Interviewer: Which part of ribonuclease H from the spider Araneus ventricosus does this nanobody cover? The two starting sequences, with residues numbered sequentially along each chain:
Target, possibly a single domain: MSLELNELHEILLVKNTVSIDMQYRTFSALRRITNRFNFEVYTDGSRIEDETGFAVCIFQENNNIENHLYKLKSHNSVFQAELAAIHCAANWAASKNVSINIHTDSLSSIAAIKSASARSSFINNIKQDLVKIKHLVGLSWVKAHVGIHGNELADQQAKLATTTGVDTIIPAPRSYVKRLLNKLMIKEWNDY
Starting nanobody: QVQLVESGGGLVQAGGSLRLSCAASGFTSDNRFMWWYRQAPGKEREWVAAIDIAGGDTWYADSVKGRFTISRDNAKNTVYLQMNSLKPEDTAVYYCNVVDIDDEDDPDQYWGQGTQVTVSA

Predicted starting complex, target first:
Amino acid sequence: MSLELNELHEILLVKNTVSIDMQYRTFSALRRITNRFNFEVYTDGSRIEDETGFAVCIFQENNNIENHLYKLKSHNSVFQAELAAIHCAANWAASKNVSINIHTDSLSSIAAIKSASARSSFINNIKQDLVKIKHLVGLSWVKAHVGIHGNELADQQAKLATTTGVDTIIPAPRSYVKRLLNKLMIKEWNDY
Amino acid sequence: QVQLVESGGGLVQAGGSLRLSCAASGFTSDNRFMWWYRQAPGKEREWVAAIDIAGGDTWYADSVKGRFTISRDNAKNTVYLQMNSLKPEDTAVYYCNVVDIDDEDDPDQYWGQGTQVTVSA
């Protein structure tokens, strides 16, 4: 019951060939897998005017029971926020020893998790943590902005997180680090 | 500079075949997924097929499964979409998109200009 290429392949196929109702029911149509998950979790990241945040919205029996909102640094990207939300959801499941199905509208996040190798230590750390708890976590894609209640709530909460979320730190993107190092090299030249 | 160039579109009769190409250049990472999308007039853009450039695994939308085959030639940095048993419903502009997971800021920003596929009855 790991997040494997074949399982993600099946998830991606369902996304594009079925109505929104069929996509929403993808895991529920798989009886054994449906009985595995204690909770449905919707995740999203958001960036508004250089403020970045993410949200994890937890549902049990179609009821929203918990929302976790976090604020990142301004140099963090929406892509990093979306990955951090998935990571946070997985850590929540591990800490509670419960099974969850994580819903994301980020194909880039799914691609990052499935990649054979990544150069980012941030991505690799998330991948390693997901492998350790693969028996607790499923990952599903949902189409954005088509009226899926949990995904719309996660979108709203991620936007709110950019201002009210609990401060948290994840690694800066490599582009930011490269720009910062270049500035430091120029300053050292001018001061030298 | 990153570039994506699609080619191979055209007019074909129902039941016919076409082969689309997406040539990529300017990427510095092998950690890429390449997606074919299509957009018919008056409809939303929808994904069609995907391939993991490094691993070679492939994925297909149900509407094209068994009829379309995505493949790669890493030496030419090119991805192909072999489209067989074409139907009028396959008429659309076909786009390629690259997701570069080593681009931590905006991994899916790279799109081609599109190539028209028209399937006549």

Designer: It covers a patch built from helices and the loops beside them. The middle is greasy, with the target's Phe79, Leu107, Ala111 and Ala112. Around it lie serines and the positively charged Lys114, Arg119, Lys143 and Arg174. The nanobody brings aromatic residues and an acidic CDR3 loop. Nobody has measured binding for any design discussed here; structures and effects alike are computed.

Interviewer: Round one is Asp103Gly. Is that variant predicted to bind the target more weakly than the reference, or more strongly?

Designer: Asp103 sits in CDR3 and makes only slight contact with the target's Phe79. The prediction is weaker, so the reference stays. The model gives no dependable placement for Gly103. Glycine removes a charged side chain and loosens the loop, which may be the cost.

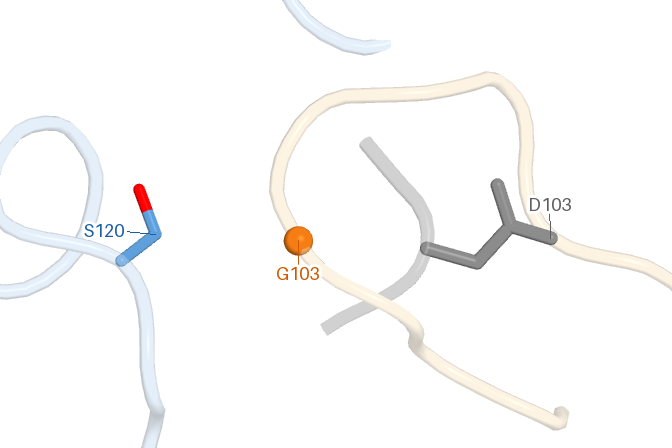
Asp103Gly near the target's Ser120, with the old side chain in gray, the new one in orange and the target in blue. Here and below, any dashes link polar atoms that lie close in one sampled model; the text counts only contacts that most of the models share.

Interviewer: Next, Asp102Tyr + Asp103Ile. Does the pair affect how the nanobody is predicted to bind?

Designer: Both are in CDR3. Asp102 forms a salt bridge with the target's Arg119, packs against it and hydrogen-bonds to its backbone; Asp103 just grazes Phe79. It seems to matter: predicted binding weakens, and the reference is kept. Neither new side chain is placed reliably. Tyrosine cannot replace the salt bridge, a likely loss, but the two mutations can't be separated.

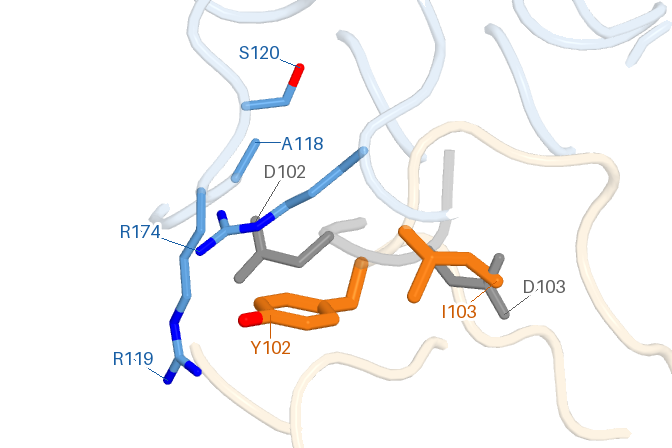
Asp102Tyr and Asp103Ile beside the target's Ala118, Arg119, Ser120 and Arg174.

Interviewer: Had the designers chosen Asp57Ser, would the nanobody be expected to hold the target more firmly?

Designer: Asp57, in CDR2, has no steady contact with the target. The prediction is yes, more firmly, and Asp57Ser joins the reference. Ser57 has no steady contact either. The one gain is elsewhere: the nanobody's Trp47, a framework residue, now packs on the target's Trp141. The contacts don't show how the serine would cause that.

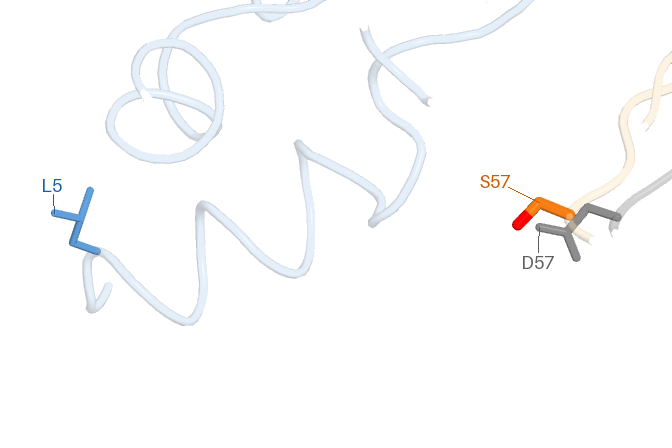
Asp57Ser, with the target's Leu5 drawn.

Interviewer: Does Trp35Tyr compromise predicted binding?

Designer: Trp35, in CDR1, packs on the target's Leu107. Yes, binding is predicted to be compromised, and the reference stands. Tyr35 still packs on Leu107 and adds a hydrogen bond to its backbone. Tyrosine is smaller, so perhaps the lost greasy surface outweighs that bond.

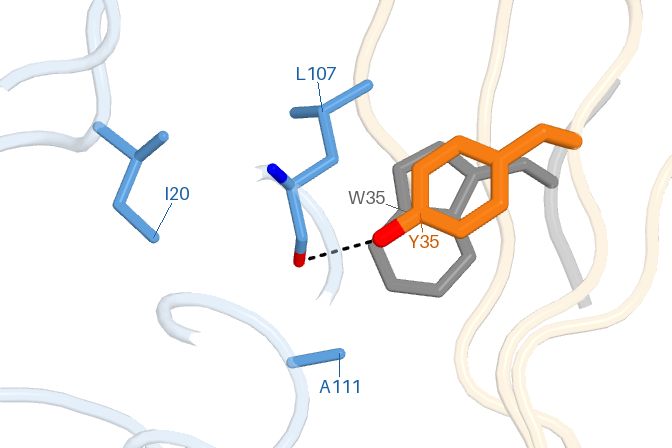
Trp35Tyr against the target's Ile20, Leu107 and Ala111.

Interviewer: Sort Asp52Thr + Asp102Asn into a predicted bin: stronger binder, weaker binder or no change.

Designer: Asp52, in CDR2, lightly touches the target's Lys114, Ser115 and Ala116. Asp102 holds Arg119 through its salt bridge and hydrogen bond. The predicted bin is weaker, by a large margin, so nothing is carried forward. No trustworthy pose emerges for either new residue. Asparagine is close to aspartate in size but uncharged, so losing the salt bridge is a plausible factor; Asp52Thr may contribute too.

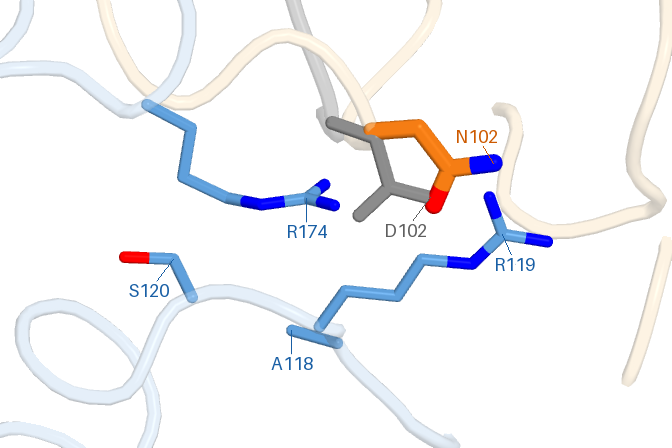
Asp102Asn laid onto the earlier design's pose, with the target's Ala118, Arg119, Ser120 and Arg174.

Interviewer: Rank Gly55Thr + Asp105Glu against the reference. Which is predicted to bind more strongly?

Designer: Gly55, in CDR2, has no steady contact. Asp105, in CDR3, hydrogen-bonds to the target's Ser175. The reference is predicted to bind more strongly, and it remains. Glu105 keeps that bond, packs on Ser175 and gains a salt bridge with the target's Arg179. But the pose shifts: Asn31 loses its hydrogen bond to Ser117, and Phe33 its packing on Ser115. The longer acid's gain may not cover those losses, though Gly55Thr could share the blame.

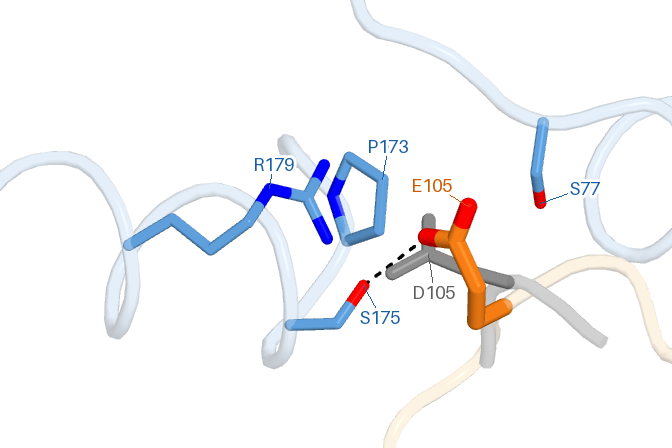
Asp105Glu with the target's Ser77, Pro173, Ser175 and Arg179.

Interviewer: Is Glu104Tyr expected to bind more weakly than the reference, or more strongly?

Designer: Glu104 is a busy CDR3 residue. Its side chain hydrogen-bonds to the target's Ser120 and to the backbone of Arg174, and it packs on Ser120 and Pro173. Its own backbone bonds to Ser77. The expectation is much weaker, so Glu104 stays. Tyr104 has no reliable placement. It is bulkier and uncharged, so it probably can't take over the glutamate's role.

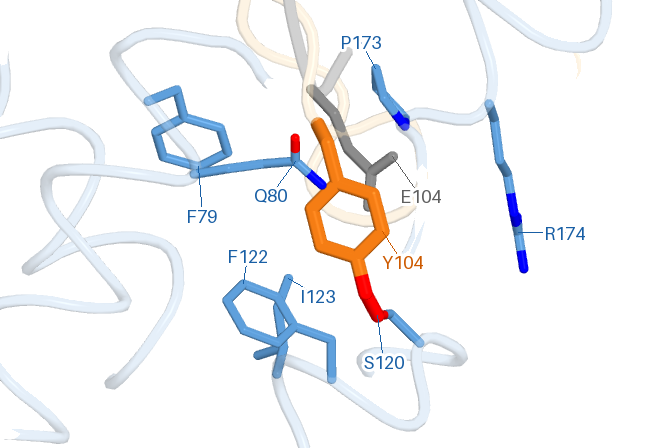
Glu104Tyr among the target's Phe79, Gln80, Ser120, Phe122, Ile123, Pro173 and Arg174.

Interviewer: Does Phe33Leu + Asp108Gln affect predicted binding?

Designer: Phe33, in CDR1, packs on the target's Ala111, Lys114 and Ser115. Asp108, in CDR3, hydrogen-bonds to Ser108. It seems to: predicted binding weakens greatly, and neither mutation is kept. The model settles on no clear position for Leu33 or Gln108, so the contacts can't say which change does the harm.

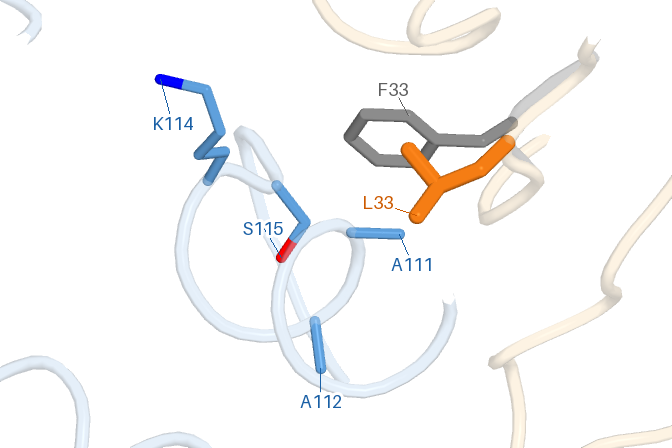
Phe33Leu laid onto the earlier design's pose, near the target's Ala111, Ala112, Lys114 and Ser115.

Interviewer: And had the choice been Phe33Ile + Ile101Phe, would the nanobody be expected to hold on more firmly?

Designer: Phe33 has the contacts just described. Ile101, in CDR3, packs on the target's Ala111, Ala112, Ser115 and Ala118. Yes, more firmly, by prediction, and both mutations enter the reference. The pose shifts. Ile33 packs on Ala111 alone, while Phe101 covers Ala111 and Ala112 and reaches Phe79. The nanobody's Trp59 leaves Lys114 for Leu107 and Trp141. Extra aromatic surface at 101 may help, but the pair is tested together.

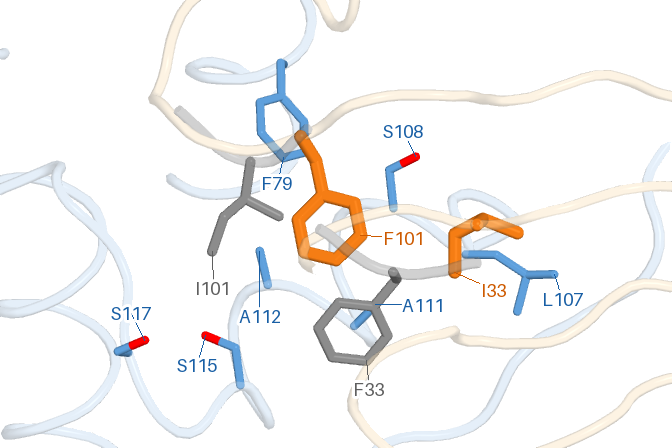
Phe33Ile and Ile101Phe around the target's Phe79, Leu107, Ser108, Ala111, Ala112, Ser115 and Ser117.

Interviewer: Does Asn31Asp + Glu104Asp compromise predicted binding?

Designer: Asn31, in CDR1, hydrogen-bonds to the backbone of the target's Ser117. Glu104 keeps its earlier bonds and now also packs on Gln80 and Phe122. Yes, badly, according to the prediction, and the reference is unchanged. Neither aspartate has a dependable pose. At 104 the charge survives but the side chain is shorter, which may cost reach; this pair alone can't prove it.

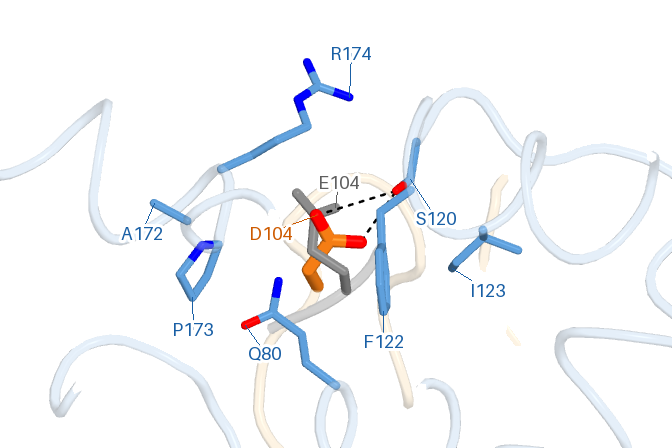
Glu104Asp with the target's Gln80, Ser120, Phe122, Ile123, Ala172, Pro173 and Arg174.

Interviewer: Ile33Phe restores the original residue at 33 while Phe101 stays. Is the predicted bin stronger, weaker or no change?

Designer: Ile33 packs on the target's Ala111. The predicted bin is weaker, by a wide margin, so isoleucine stays. Phe33 packs on Ala111 and Lys114, yet the pose shifts: Trp59 loses Trp141, and Asp105 loses its hydrogen bond to the backbone of Ser175. With Phe101 in place, a second large ring may be too bulky here.

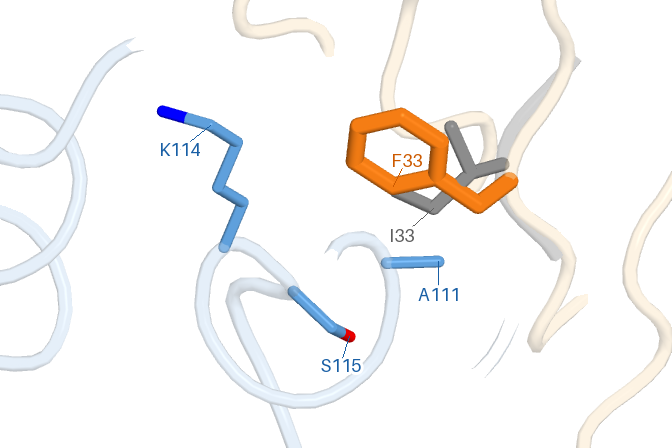
Ile33Phe with the old binder laid onto the new pose, beside the target's Ala111, Lys114 and Ser115.

Interviewer: Rank Ile33Phe + Glu104Asp against the reference by predicted strength.

Designer: Ile33 rests on the target's Ala111, and Glu104 bonds to Ser120 and the backbone of Arg174. The reference is predicted to bind far more strongly and is retained. No confident position is available for Phe33 or Asp104. Phe33 is already predicted to be costly alone, so how much the shorter acid adds stays open.

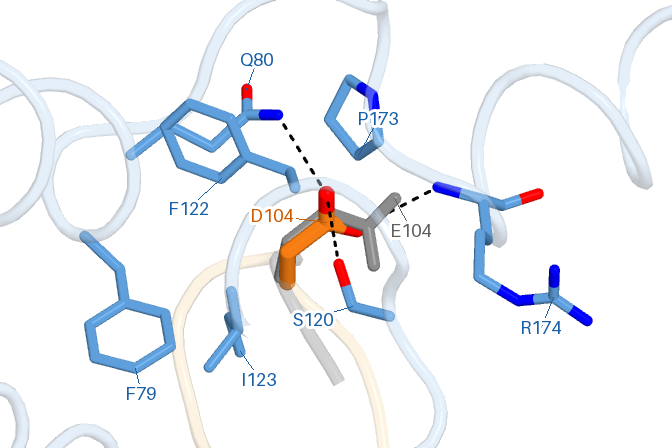
Glu104Asp near the target's Phe79, Gln80, Ser120, Phe122, Ile123, Pro173 and Arg174.

Interviewer: Take Asn31Asp by itself. Is it predicted to be a weaker or a stronger binder than the reference?

Designer: Asn31 hydrogen-bonds to the backbone of the target's Ser117. Much weaker, the prediction says, so asparagine stays. Asp31 bonds to the backbone of Arg119 instead, and the pose shifts. Asp102 gains a salt bridge with Arg174, but Trp59 loses Trp141, Asp105 loses the Ser175 backbone and Pro107 loses Phe79. The added charge seems to favor a poorer arrangement.

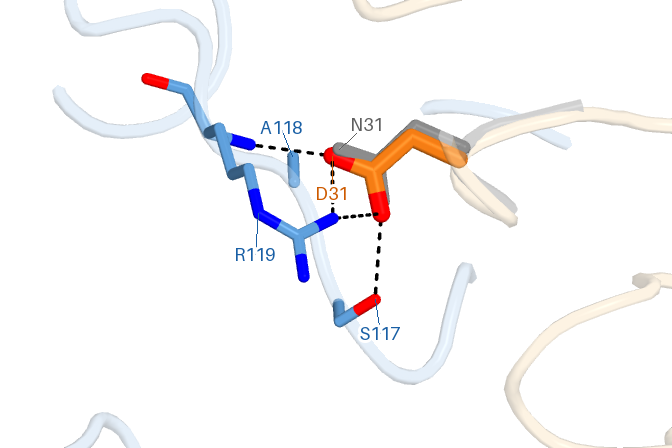
Asn31Asp with the old binder laid onto the new pose, near the target's Ser117, Ala118 and Arg119.

Interviewer: Does Asp103Gly, now on the updated reference, affect predicted binding?

Designer: Here Asp103 brushes the target's Phe79, Ser120, Ile123 and Arg174. It seems to: binding is predicted to weaken greatly, and Asp103 is kept. Gly103 isn't placed with confidence. As before, lost charge or a looser loop could explain it, but such light contacts don't settle the matter.

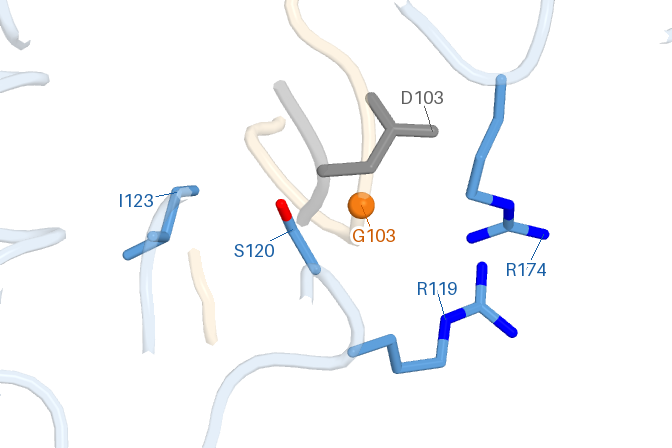
Asp103Gly laid onto the earlier design's pose, with the target's Arg119, Ser120, Ile123 and Arg174.

Interviewer: Had the designers chosen Asp106Ala, would the predicted grip be firmer?

Designer: Asp106, in CDR3, packs on the target's Ser77 and Val78, and its side chain hydrogen-bonds to the backbones of Val78 and Phe79. No, far less firm, by prediction, so the aspartate stays. Ala106 has no reliable pose. Alanine's side chain can't form those hydrogen bonds, which is the likely reason.

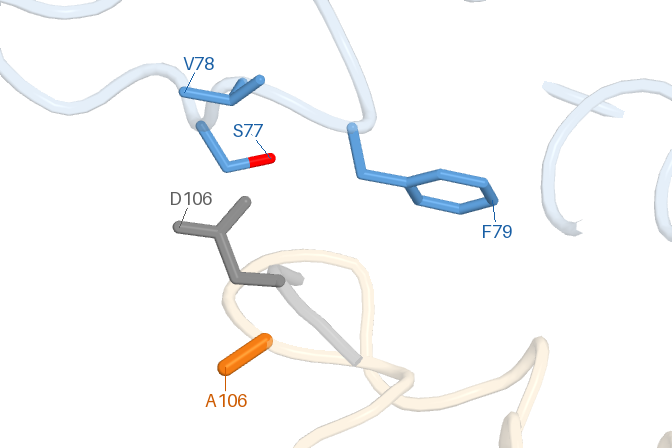
Asp106Ala at the target's Ser77, Val78 and Phe79.

Interviewer: Does Val99Gln compromise predicted binding?

Designer: Val99, in CDR3, only skims the target's Ser108. It doesn't; the prediction is stronger binding, and Gln99 joins the reference. Gln99 hydrogen-bonds to Ser108. A polar side chain probably suits that serine better than a greasy one.

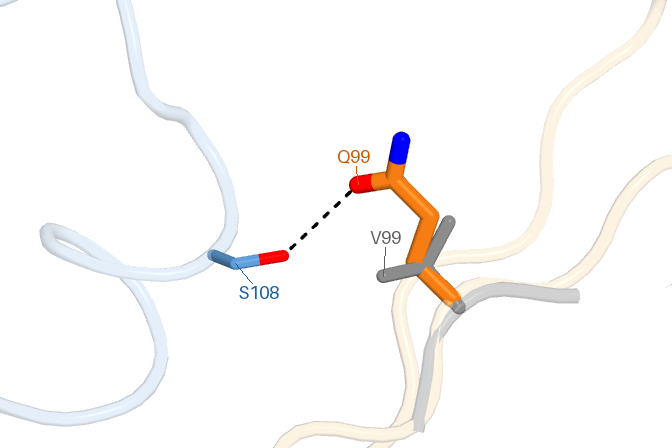
Val99Gln facing the target's Ser108.

Interviewer: Asn31Asp again, this time alongside Gln99. Which bin is predicted?

Designer: Asn31 still bonds to the backbone of the target's Ser117. Weaker, by a large predicted margin, and the reference is unchanged. Asp31 bonds to the backbones of Ala116 and Ser117, but the pose shifts. Ile33 loses Leu107, Trp47 loses Lys143, and Asp105 loses the Ser175 backbone. Again the extra charge appears to cost more than its own bonds return.

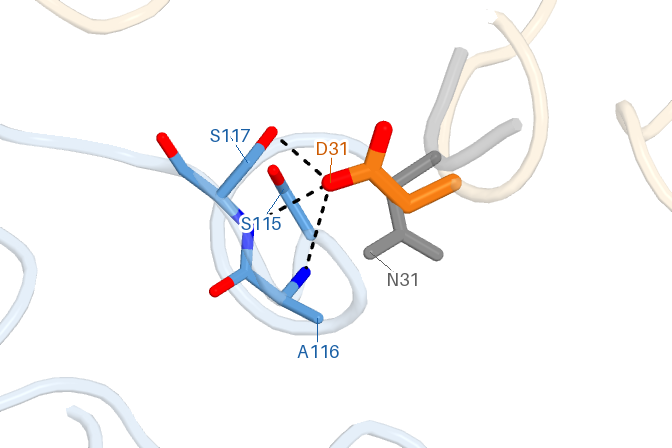
Asn31Asp with the old binder laid onto the new pose, by the target's Ser115, Ala116 and Ser117.

Interviewer: Where does that leave the best design?

Designer: It carries Asp57Ser, Phe33Ile, Ile101Phe and Val99Gln. It is predicted to bind far better than the start, with moderate confidence in the modelled interface.
Final nanobody: QVQLVESGGGLVQAGGSLRLSCAASGFTSDNRIMWWYRQAPGKEREWVAAIDIAGGSTWYADSVKGRFTISRDNAKNTVYLQMNSLKPEDTAVYYCNVQDFDDEDDPDQYWGQGTQVTVSA

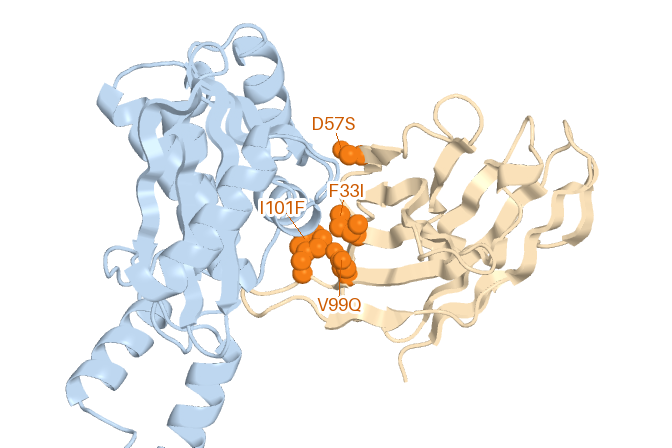
The whole final complex, with the target in pale blue, the nanobody in pale orange and the side chains that differ from the start as orange spheres.

Interviewer: So what does this target want from a binder?

Designer: The predictions favor a greasy center with an acidic, hydrogen-bonding rim. For the center, keep tryptophan at 35 over Leu107, and pair a compact isoleucine at 33 with phenylalanine at 101, which covers Phe79, Ala111 and Ala112. With Phe101 present, avoid phenylalanine at 33.

On the rim, keep glutamate at 104: tyrosine is predicted to fare badly alone, while aspartate is tested only in company. Keep aspartate at 106 for the backbones of Val78 and Phe79, and at 103, though its contacts explain little. Aspartate at 102 suits Arg119, but its replacements always come paired with another mutation, as does the longer acid at 105.

More negative charge isn't always better. Asparagine is favored over aspartate at 31, and serine over aspartate at 57, where the final model shows a hydrogen bond to Lys114. At 99, glutamine is predicted to suit Ser108 better than valine. Above all, judge a mutation by the whole pose: several variants gain a local contact and are still predicted to bind worse.